# Sequence edits in a minibinder against a bacterial YhcG N-terminal domain-containing protein

Target sequence: MKALKNNDLYSEIRNVLINSRNETYRAVNTTIIRCYHEIGRIIVEKEQNGNLYAEYGKGVLKELAIKLTEEFGSGFDRSNLSNMRKFYLLYPNFDAVRQNLTWTHYRTVLKIEDKAERDWYLEEASKEGWSSRQLSRQISLLKPEISPAFEMTVLD

Starting binder, 93 residues: SSEEVDFEEALMKLARKLAQVLGPGFEDDDADLREFLEDNGLLEEGIKPSKEIVIMFANAILAAVNKNPYYSKELKEKTSKFVNKVLEQVKSQ

The two are predicted to dock like this:
């Protein structure tokens, strides 16, 4: 078997076509995440009228979730609305959203308080192509206080 | 006549169509497609998805496919026809 060096043109065109399919996948992801980001923005702006740091009662999101579920069905439970709200608060600039990541990737990192650490996990997941489950596992291995802990050995 | 549109099945129909458009190398069995839907918050085990979730996903597919300059006009038209038929059934509820 021999290498097909005279197929450099074929390989380049093939990569464009494959990348084009990946761009469509990323566009679907981005559209979905943009919808959740916009919902988060609306919740934040309506709740923050006059006092940005006022305590938000559980009743506001709970009532919203009940009404949205009654009118539109599932998918708008309180937990997901709270995550959409937090997503907007932490990432108000949608242009910074990574197109090859899904809503669950972002939802998973929202529990990490440190911005630099959150961004590191998102960068690694994007670069290494981690699924949301792989991302969650990586967070568990490096941050045992967030999930059931195993003894970790610090290596220098 | 059907009594009620199954929104979960509508999501699965849309996901299968997206996988067909994306071509070989993308997950195309139902388990992988359910994982994709769950990863995007469109589906949760034991919870019936909303009509609005189906509409959002359908519109995301239409926008992404029609935006791609490497897809043929025929593919874009066939995809739009399929997705719009799902939308008609869903919106009639």
């Amino acid at each position: 078997m021999k290498a097909l060096k005279n197929n450099d043109l074929y390989s380049e065109i093939r990569n464009v076509l494959i990348n084009s399919r990946n761009e469509t996948y990323r566009a679907v992801n981005t559209t979905i995440i943009r919808c959740y980001h916009e919902i988060g923005r609306i919740i934040v702006e309506k709740e923050q009228n006059g006092n940005l740091y006022a305590e938000y009662g559980k009743g506001v999101l709970k009532e919203l979730a009940i009404k949205l579920t009654e009118e539109f069905g599932s998918g708008f439970d309180r937990s997901n609305l709270s995550n959409m709200r937090k997503f907007y608060l932490l990432y108000p600039n949608f242009d910074a959203v990574r197109q090859n990541l899904t809503w669950t990737h972002y939802r998973t990192v929202l529990k990490i308080e440190d911005k630099a650490e959150r961004d590191w996990y998102l960068e690694e997941a994007s670069k290494e192509g981690w699924s949301s489950r792989q991302l969650s596992r990586q967070i568990s291995l490096l941050k045992p206080e967030i999930s059931p802990a195993f003894e970790m050995t610090v290596l220098d | 006549s059907s009594e009620e549109v199954d929104f979960e099945e509508a999501l699965m129909k849309l996901a299968r169509k997206l996988a067909q458009v994306l071509g070989p190398g993308f997950e195309d069995d139902d388990a992988d497609l359910r994982e994709f839907l769950e990863d995007n918050g469109l589906l949760e085990e034991g919870i019936k998805p909303s009509k609005e979730i189906v509409i959002m996903f359908a519109n995301a597919i239409l926008a992404a496919v029609n935006k791609n300059p490497y897809y043929s006009k025929e593919l874009k038209e066939k995809t739009s026809k399929f997705v719009n038929k799902v939308l008609e059934q869903v919106k009639s509820q």

The site on the YhcG N-terminal domain-containing protein includes a helical stretch from Val16 to Tyr36, the region from Phe72 to Asn80, and a largely polar patch around Thr102, Thr104, Ser132 and Arg133. All structures and outcomes described here are computed predictions, not measurements.

1. The first candidate changes binder aspartate 32 to lysine and aspartate 39 to glutamate, both in helix 2, and loop isoleucine 47 to lysine. The starting binder has no reliable placement, so its contacts are unknown. With these edits, the binder is expected to bind more tightly, and it becomes the running best. Glu39 hydrogen-bonds to target Thr102, Thr104 and Ser132, while Lys47 rests against target Ser74 and forms a salt bridge with Asp77. Lys32 makes no lasting contact. The polar pairings plausibly anchor the binder, but no edit is isolated.

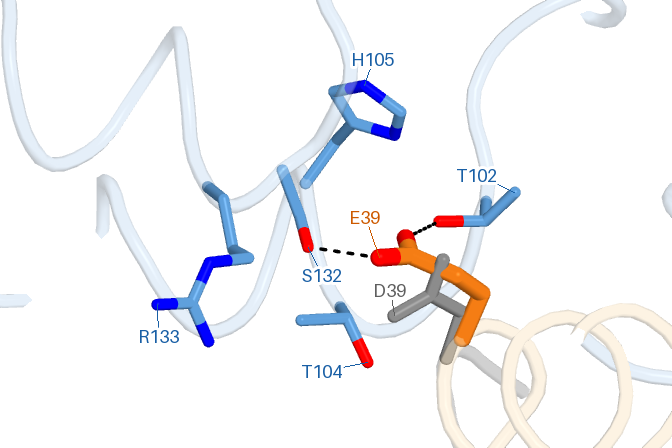
Aspartate 39 to glutamate, with the old side chain gray, the new one orange, and target Thr102, Thr104 and Ser132 blue. In every panel, a dashed line is a polar contact in that particular model; the description keeps to bonds found in a majority of the models.

2. This candidate changes leucine 42 to phenylalanine, in a binder loop where leucine lies against target Ile32. The edit lowers predicted affinity and is dropped. The binder can no longer be placed reliably, suggesting that a larger, rigid ring fits poorly here.

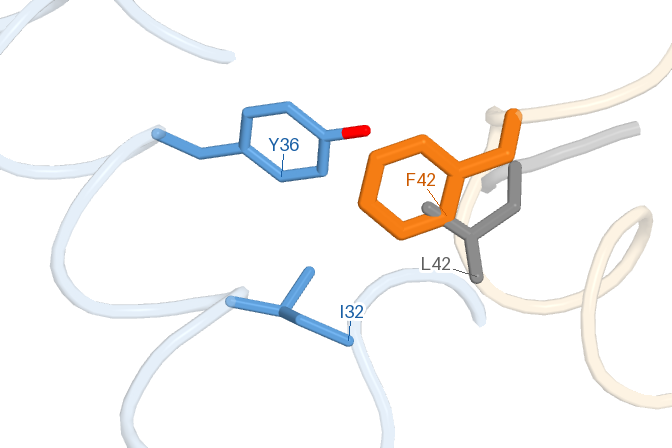
Leucine 42 to phenylalanine, with target Ile32 and Tyr36.

3. Leucine 42 to phenylalanine is combined with loop glutamate 44 to glutamine and helix 3 isoleucine 53 to valine. Leu42 touches target Ile32, and Ile53 touches target Phe76. Glu44 pairs with target Arg107 and Asn80 but sits near the like-charged Asp77. Compared with the running best, these edits produce looser predicted binding and are discarded. No dependable complex emerges. Phe42 alone has that effect, so little can be inferred about the other edits.

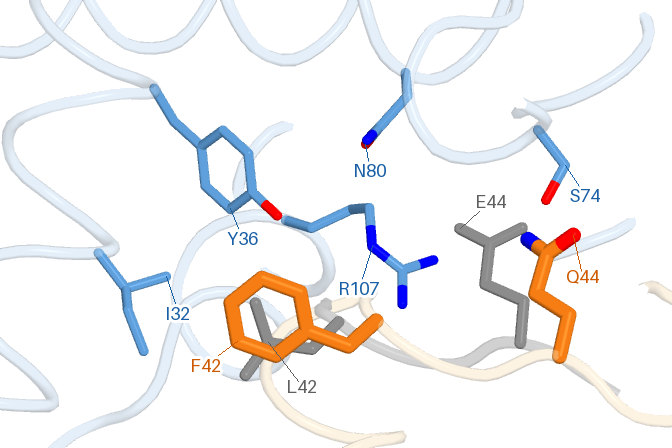
Glutamate 44 to glutamine and leucine 42 to phenylalanine, with target Ile32, Asn80 and Arg107.

4. The edits are glutamate 39 to alanine and loop tyrosine 71 to lysine. Glu39 bonds to target Thr102, Thr104 and Ser132, and Tyr71 leans on target Thr24. With this pair, the binder is expected to bind less tightly, and the running best stands. Its placement becomes uncertain. Losing the carboxylate's hydrogen bonds or the aromatic packing could each contribute.

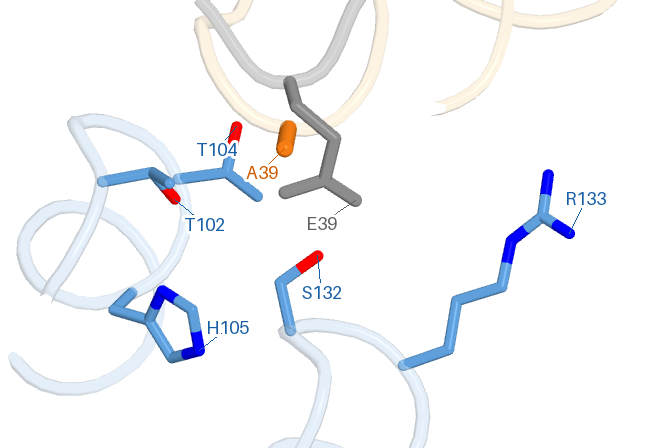
Glutamate 39 to alanine, with target Thr102, Thr104 and Ser132.

5. Two binder loop residues change, phenylalanine 26 to serine and serine 50 to glutamate. Phe26 covers target Arg21 and Tyr25, while Ser50 touches target Phe72 and bonds to its backbone. The pair sharply lowers predicted affinity and is not kept. No reliable bound arrangement remains. Removing a ring and placing a charge beside a nonpolar residue are both plausible causes.

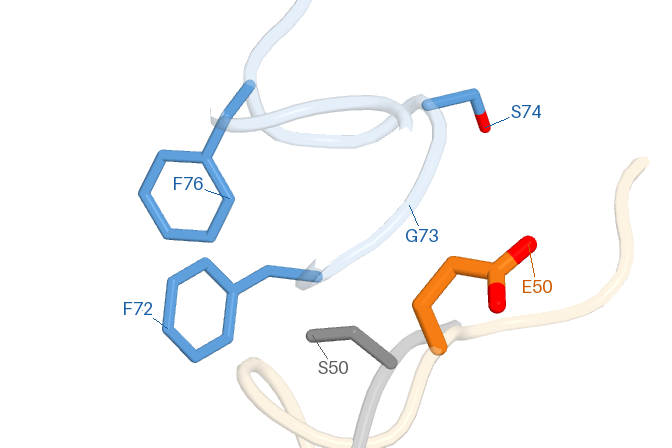
Serine 50 to glutamate, with target Phe72 and Phe76.

6. This candidate changes asparagine 40 to leucine in helix 2. Asn40 touches target Ile32 and has a backbone hydrogen bond to Tyr36. Against the running best, the edit produces far tighter predicted binding and is carried forward. Leu40 nestles against target Tyr25, Asn29 and Ile32, a mostly nonpolar surface that probably suits a hydrocarbon better than an amide. Binder Glu38 gains a salt bridge with target Arg133, and Glu39 engages target Ser132 more fully, although its backbone-to-backbone bond with Thr104 is lost.

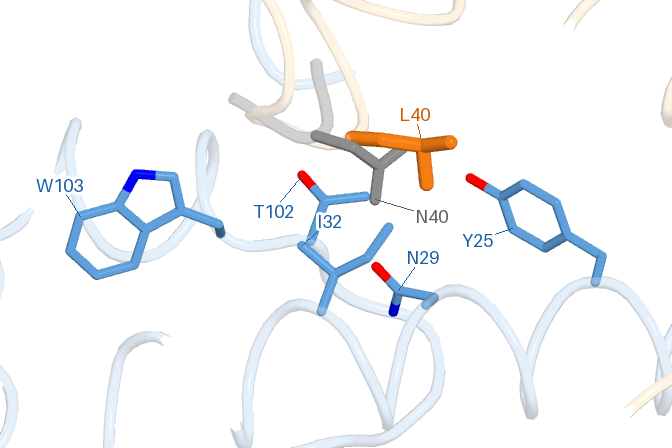
Asparagine 40 to leucine, with target Tyr25, Asn29 and Ile32.

7. The edits are leucine 22 to glutamate in helix 1 and loop lysine 48 to asparagine. Leu22 lies against target Arg21, Thr24 and Tyr25, and the Lys48 backbone bonds to target Ser74. With both edits, the binder is expected to bind less tightly, so neither is kept. Asn48 preserves its bond, and Glu22 keeps its neighbours and adds a backbone bond to target Arg21, but binder Leu40 loses target Tyr25. Partly burying a charge may be the cost.

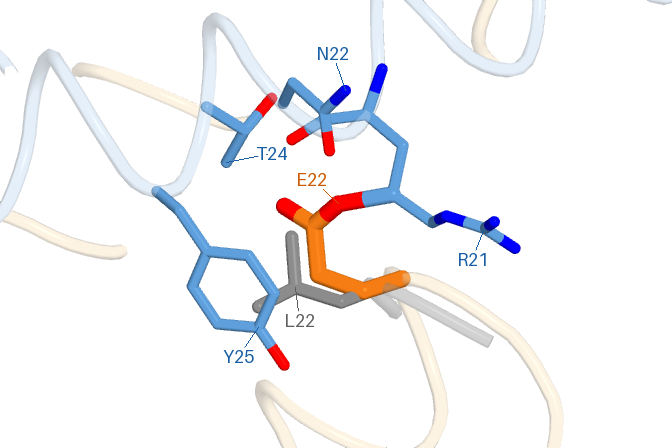
Leucine 22 to glutamate, with target Arg21, Thr24 and Tyr25.

8. Glutamate 39 to aspartate accompanies two helix 3 edits, isoleucine 53 to tyrosine and valine 65 to glycine. Glu39 bonds to target Thr102, Thr104, His105 and Ser132, Ile53 touches target Tyr36 and Phe76, and Val65 grazes target Thr24. The combination lowers predicted affinity and is dropped. Tyr53 adds contact with target Gly75, but Asp39 loses the side-chain bonds to target Thr102 and His105, and binder Leu40 and Met56 lose some packing. Aspartate's shorter reach may matter, as may tyrosine's bulk or glycine's tendency to loosen helices.

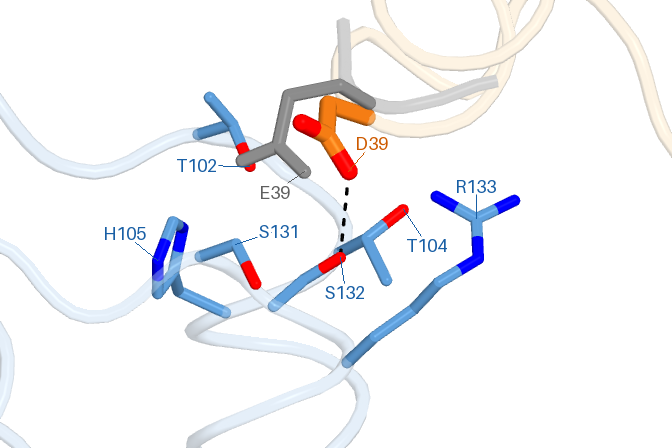
Glutamate 39 to aspartate, with target Thr102, His105 and Ser132.

9. Glutamate 39 to serine is tested alone, starting from the same hydrogen-bond network. Relative to the running best, it produces much looser predicted binding and is rejected. Ser39 keeps backbone bonds to target Thr102 and Thr104 but reaches neither His105 nor Ser132, and binder Leu40 again loses target Tyr25. Backbone bonding apparently cannot make up for the long acidic side chain.

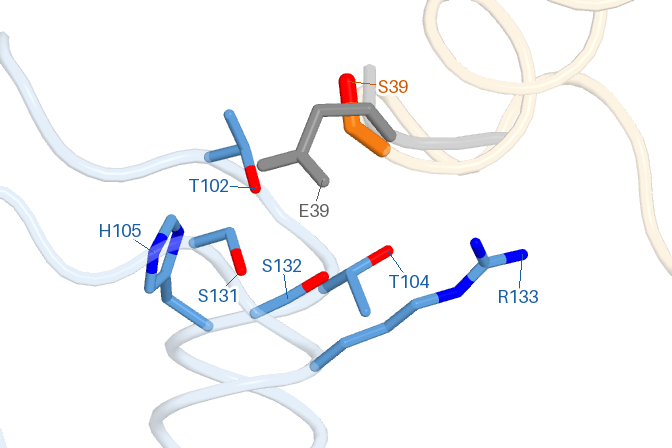
Glutamate 39 to serine, with target Thr102, Thr104, His105 and Ser132.

10. The loop edits are glycine 41 to tryptophan and serine 50 to leucine. The Gly41 backbone bonds to target Tyr36 and Thr104, and Ser50 touches target Phe72 and Phe76. With these edits, the binder is expected to bind far less tightly, and both are discarded. Leu50 keeps the same partners. Trp41 spreads over target Tyr36, Asn80, Trp103 and Arg107 but loses the Thr104 bond, while binder Glu35 and Glu38 lose their salt bridges to target Arg133. Added bulk may displace helix 2, though neither edit is tested alone.

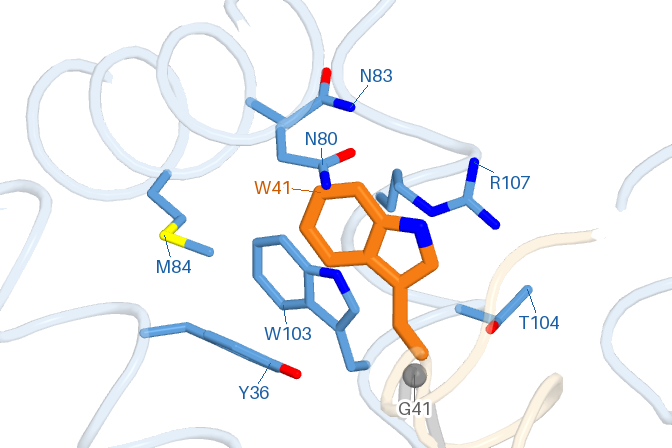
Glycine 41 to tryptophan, with target Tyr36, Trp103, Thr104 and Arg107.

11. This candidate changes alanine 60 to leucine in helix 3, where alanine meets target Val28 and Thr31. The edit greatly lowers predicted affinity and is dropped. Leu60 additionally reaches target Ile32, but binder Leu18, Leu22 and Tyr71 lose their packing against target Val28, Tyr25 and Thr24, respectively. The larger side chain probably wedges closely fitted helices apart.

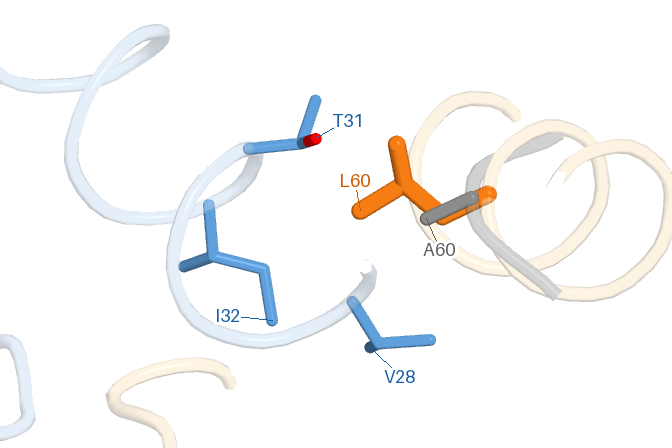
Alanine 60 to leucine, with target Val28, Thr31 and Ile32.

12. The edits are leucine 18 to phenylalanine in helix 1 and serine 50 to alanine. Leu18 touches target Val28, and Ser50 touches target Phe72 and Phe76. Compared with the running best, the pair produces tighter predicted binding and is carried forward. Phe18 spans target Thr24, Tyr25 and Val28, and Ala50 adds target Gly75. Broader nonpolar contact seems to outweigh some polar losses, including the salt bridge from binder Glu38 to target Arg133. The credit cannot be divided between the edits.

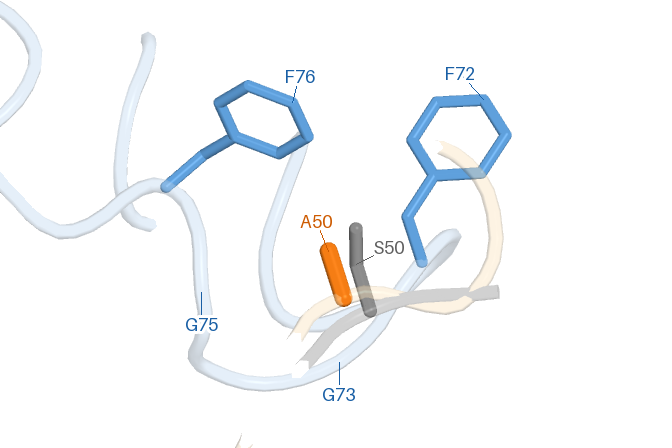
Serine 50 to alanine, with target Phe72, Gly75 and Phe76.

13. Methionine 12 to isoleucine alters a helix 1 position with no persistent target contact. With this edit, the binder is expected to bind about as tightly, and the running best stays. Ile12 also remains off the target, which likely explains the tolerance, although binder Glu39 loses its packing against target Thr102.

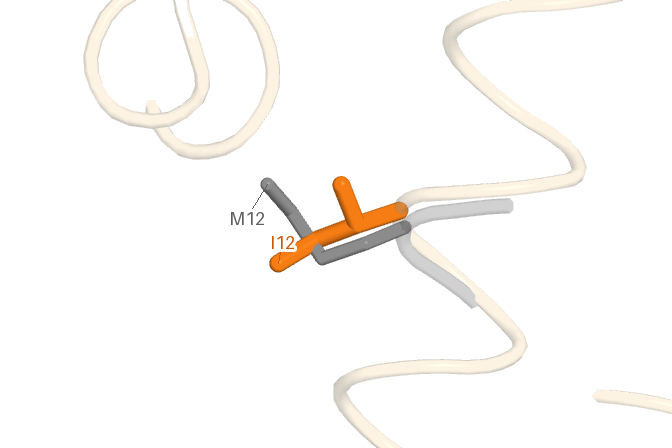
Methionine 12 to isoleucine, with no target residue near enough to draw.

14. This candidate changes loop aspartate 28 to asparagine and, in helix 4, lysine 73 to glutamate and glutamine 89 to lysine. None of these binder residues steadily touches the target. The edits leave predicted affinity essentially unchanged and are not adopted. The replacements also lack stable contacts, so charge here appears to matter little, even though binder Lys51 loses its backbone bond to target Phe72.

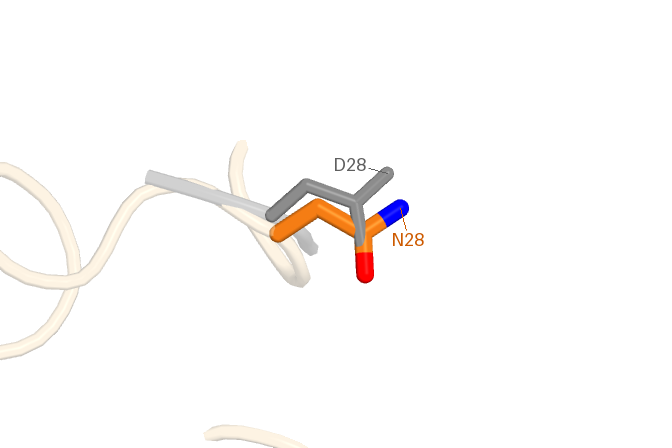
Aspartate 28 to asparagine, with no target residue close enough to show.

15. Tyrosine 70 to asparagine replaces a binder loop residue lying against target Val16 and Ser20. Set beside the running best, it produces roughly equivalent predicted binding and is not kept. Asn70 gives up target Val16 but still touches Ser20 and hydrogen-bonds to it. The ring appears dispensable.

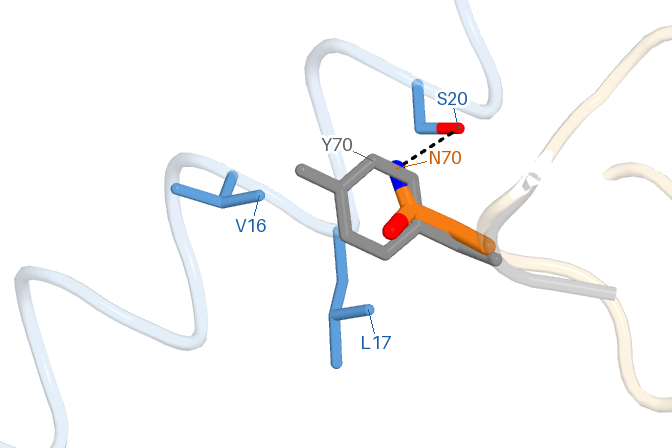
Tyrosine 70 to asparagine, with target Val16, Leu17 and Ser20.

16. Tyrosine 70 to asparagine is paired with alanine 58 to glycine in helix 3. Tyr70 touches target Val16 and Ser20, whereas Ala58 has no regular target partner. With both edits, the binder is expected to bind about as tightly, leaving the running best in place. Gly58 stays off the interface, and Asn70 touches target Ser20 without the hydrogen bond, suggesting that this bond also matters little.

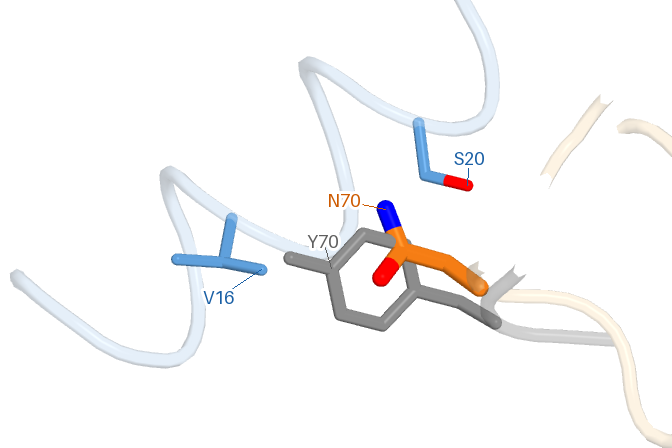
Tyrosine 70 to asparagine, with target Val16 and Ser20.

17. The edits are glutamate 39 to asparagine and tyrosine 71 to serine. Glu39 engages target Thr102, Thr104, Ser131 and Ser132, while Tyr71 only brushes target Arg21 and Thr24. The pair lowers predicted affinity and is dropped. Asn39 retains bonds to target Thr102, Thr104 and Ser132 but loses glutamate's packing and its bond to the Ser132 backbone. Ser71 makes no lasting contact. Reduced reach fits the other results at position 39, although Ser71 may contribute.

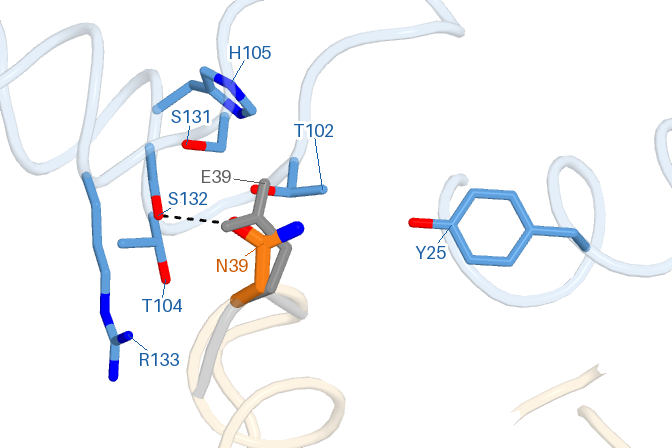
Glutamate 39 to asparagine, with target Thr102, Thr104, Ser131 and Ser132.

18. This candidate changes glutamate 35 to aspartate in helix 2 and loop asparagine 68 to methionine. Glu35 lies along target Arg133 in a salt bridge, and Asn68 hydrogen-bonds to target Ser20 and Thr24. Compared with the running best, the edits produce similar predicted binding and are not adopted. Asp35 keeps the salt bridge, Met68 trades hydrogen bonds for packing against target Ser20 and Glu23, and binder Glu38 regains target Arg133. The gains and losses may cancel.

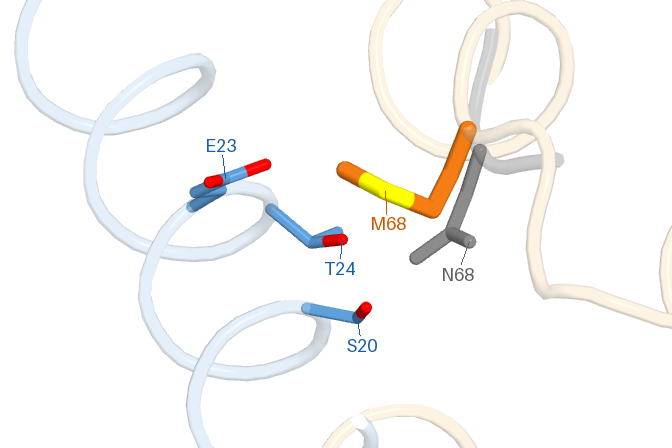
Asparagine 68 to methionine, with target Ser20, Glu23 and Thr24.

The best design overall is candidate 12, which carries Phe18, Lys32, Glu39, Leu40, Lys47 and Ala50. Its interface is modelled with confidence, and it is predicted to bind far more tightly than the starting binder.

Final sequence: SSEEVDFEEALMKLARKFAQVLGPGFEDDDAKLREFLEELGLLEEGKKPAKEIVIMFANAILAAVNKNPYYSKELKEKTSKFVNKVLEQVKSQ

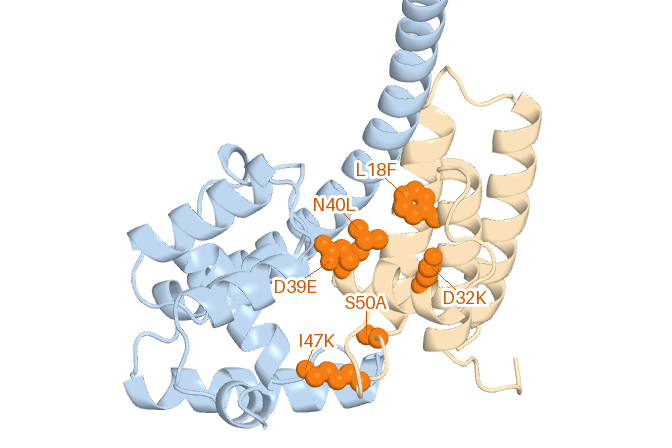
The final complex, with the target pale blue, the binder pale orange, and side chains that differ from the start as orange spheres.

The predictions favor a binder that covers the target's Thr24 to Tyr36 helix with nonpolar side chains. Leucine at binder position 40 has the clearest support, and Phe18, Leu22, Leu42, Ile53, Met56 and Phe57 extend that surface. Beside it, they favor glutamate at 39, long enough to fit against target Thr102 and Ser132, over every shorter residue tried. Binder Glu35, Glu44 and Lys47 complement target Arg133, Arg107 and Asp77, respectively, although their separate contributions are untested. Positions 12, 28, 58, 68, 70, 73 and 89 tolerate the edits tried, as 35 does aspartate.

Where the fit is close, the predictions favor small binder residues: alanine at 60 and, on the weaker evidence of combined edits, glycine at 41 and alanine at 50. They disfavor phenylalanine at 42 and, less certainly, a negative charge at 22 or 50. They also disfavor bulk that wins local contacts at the expense of the surrounding packing and hydrogen bonds.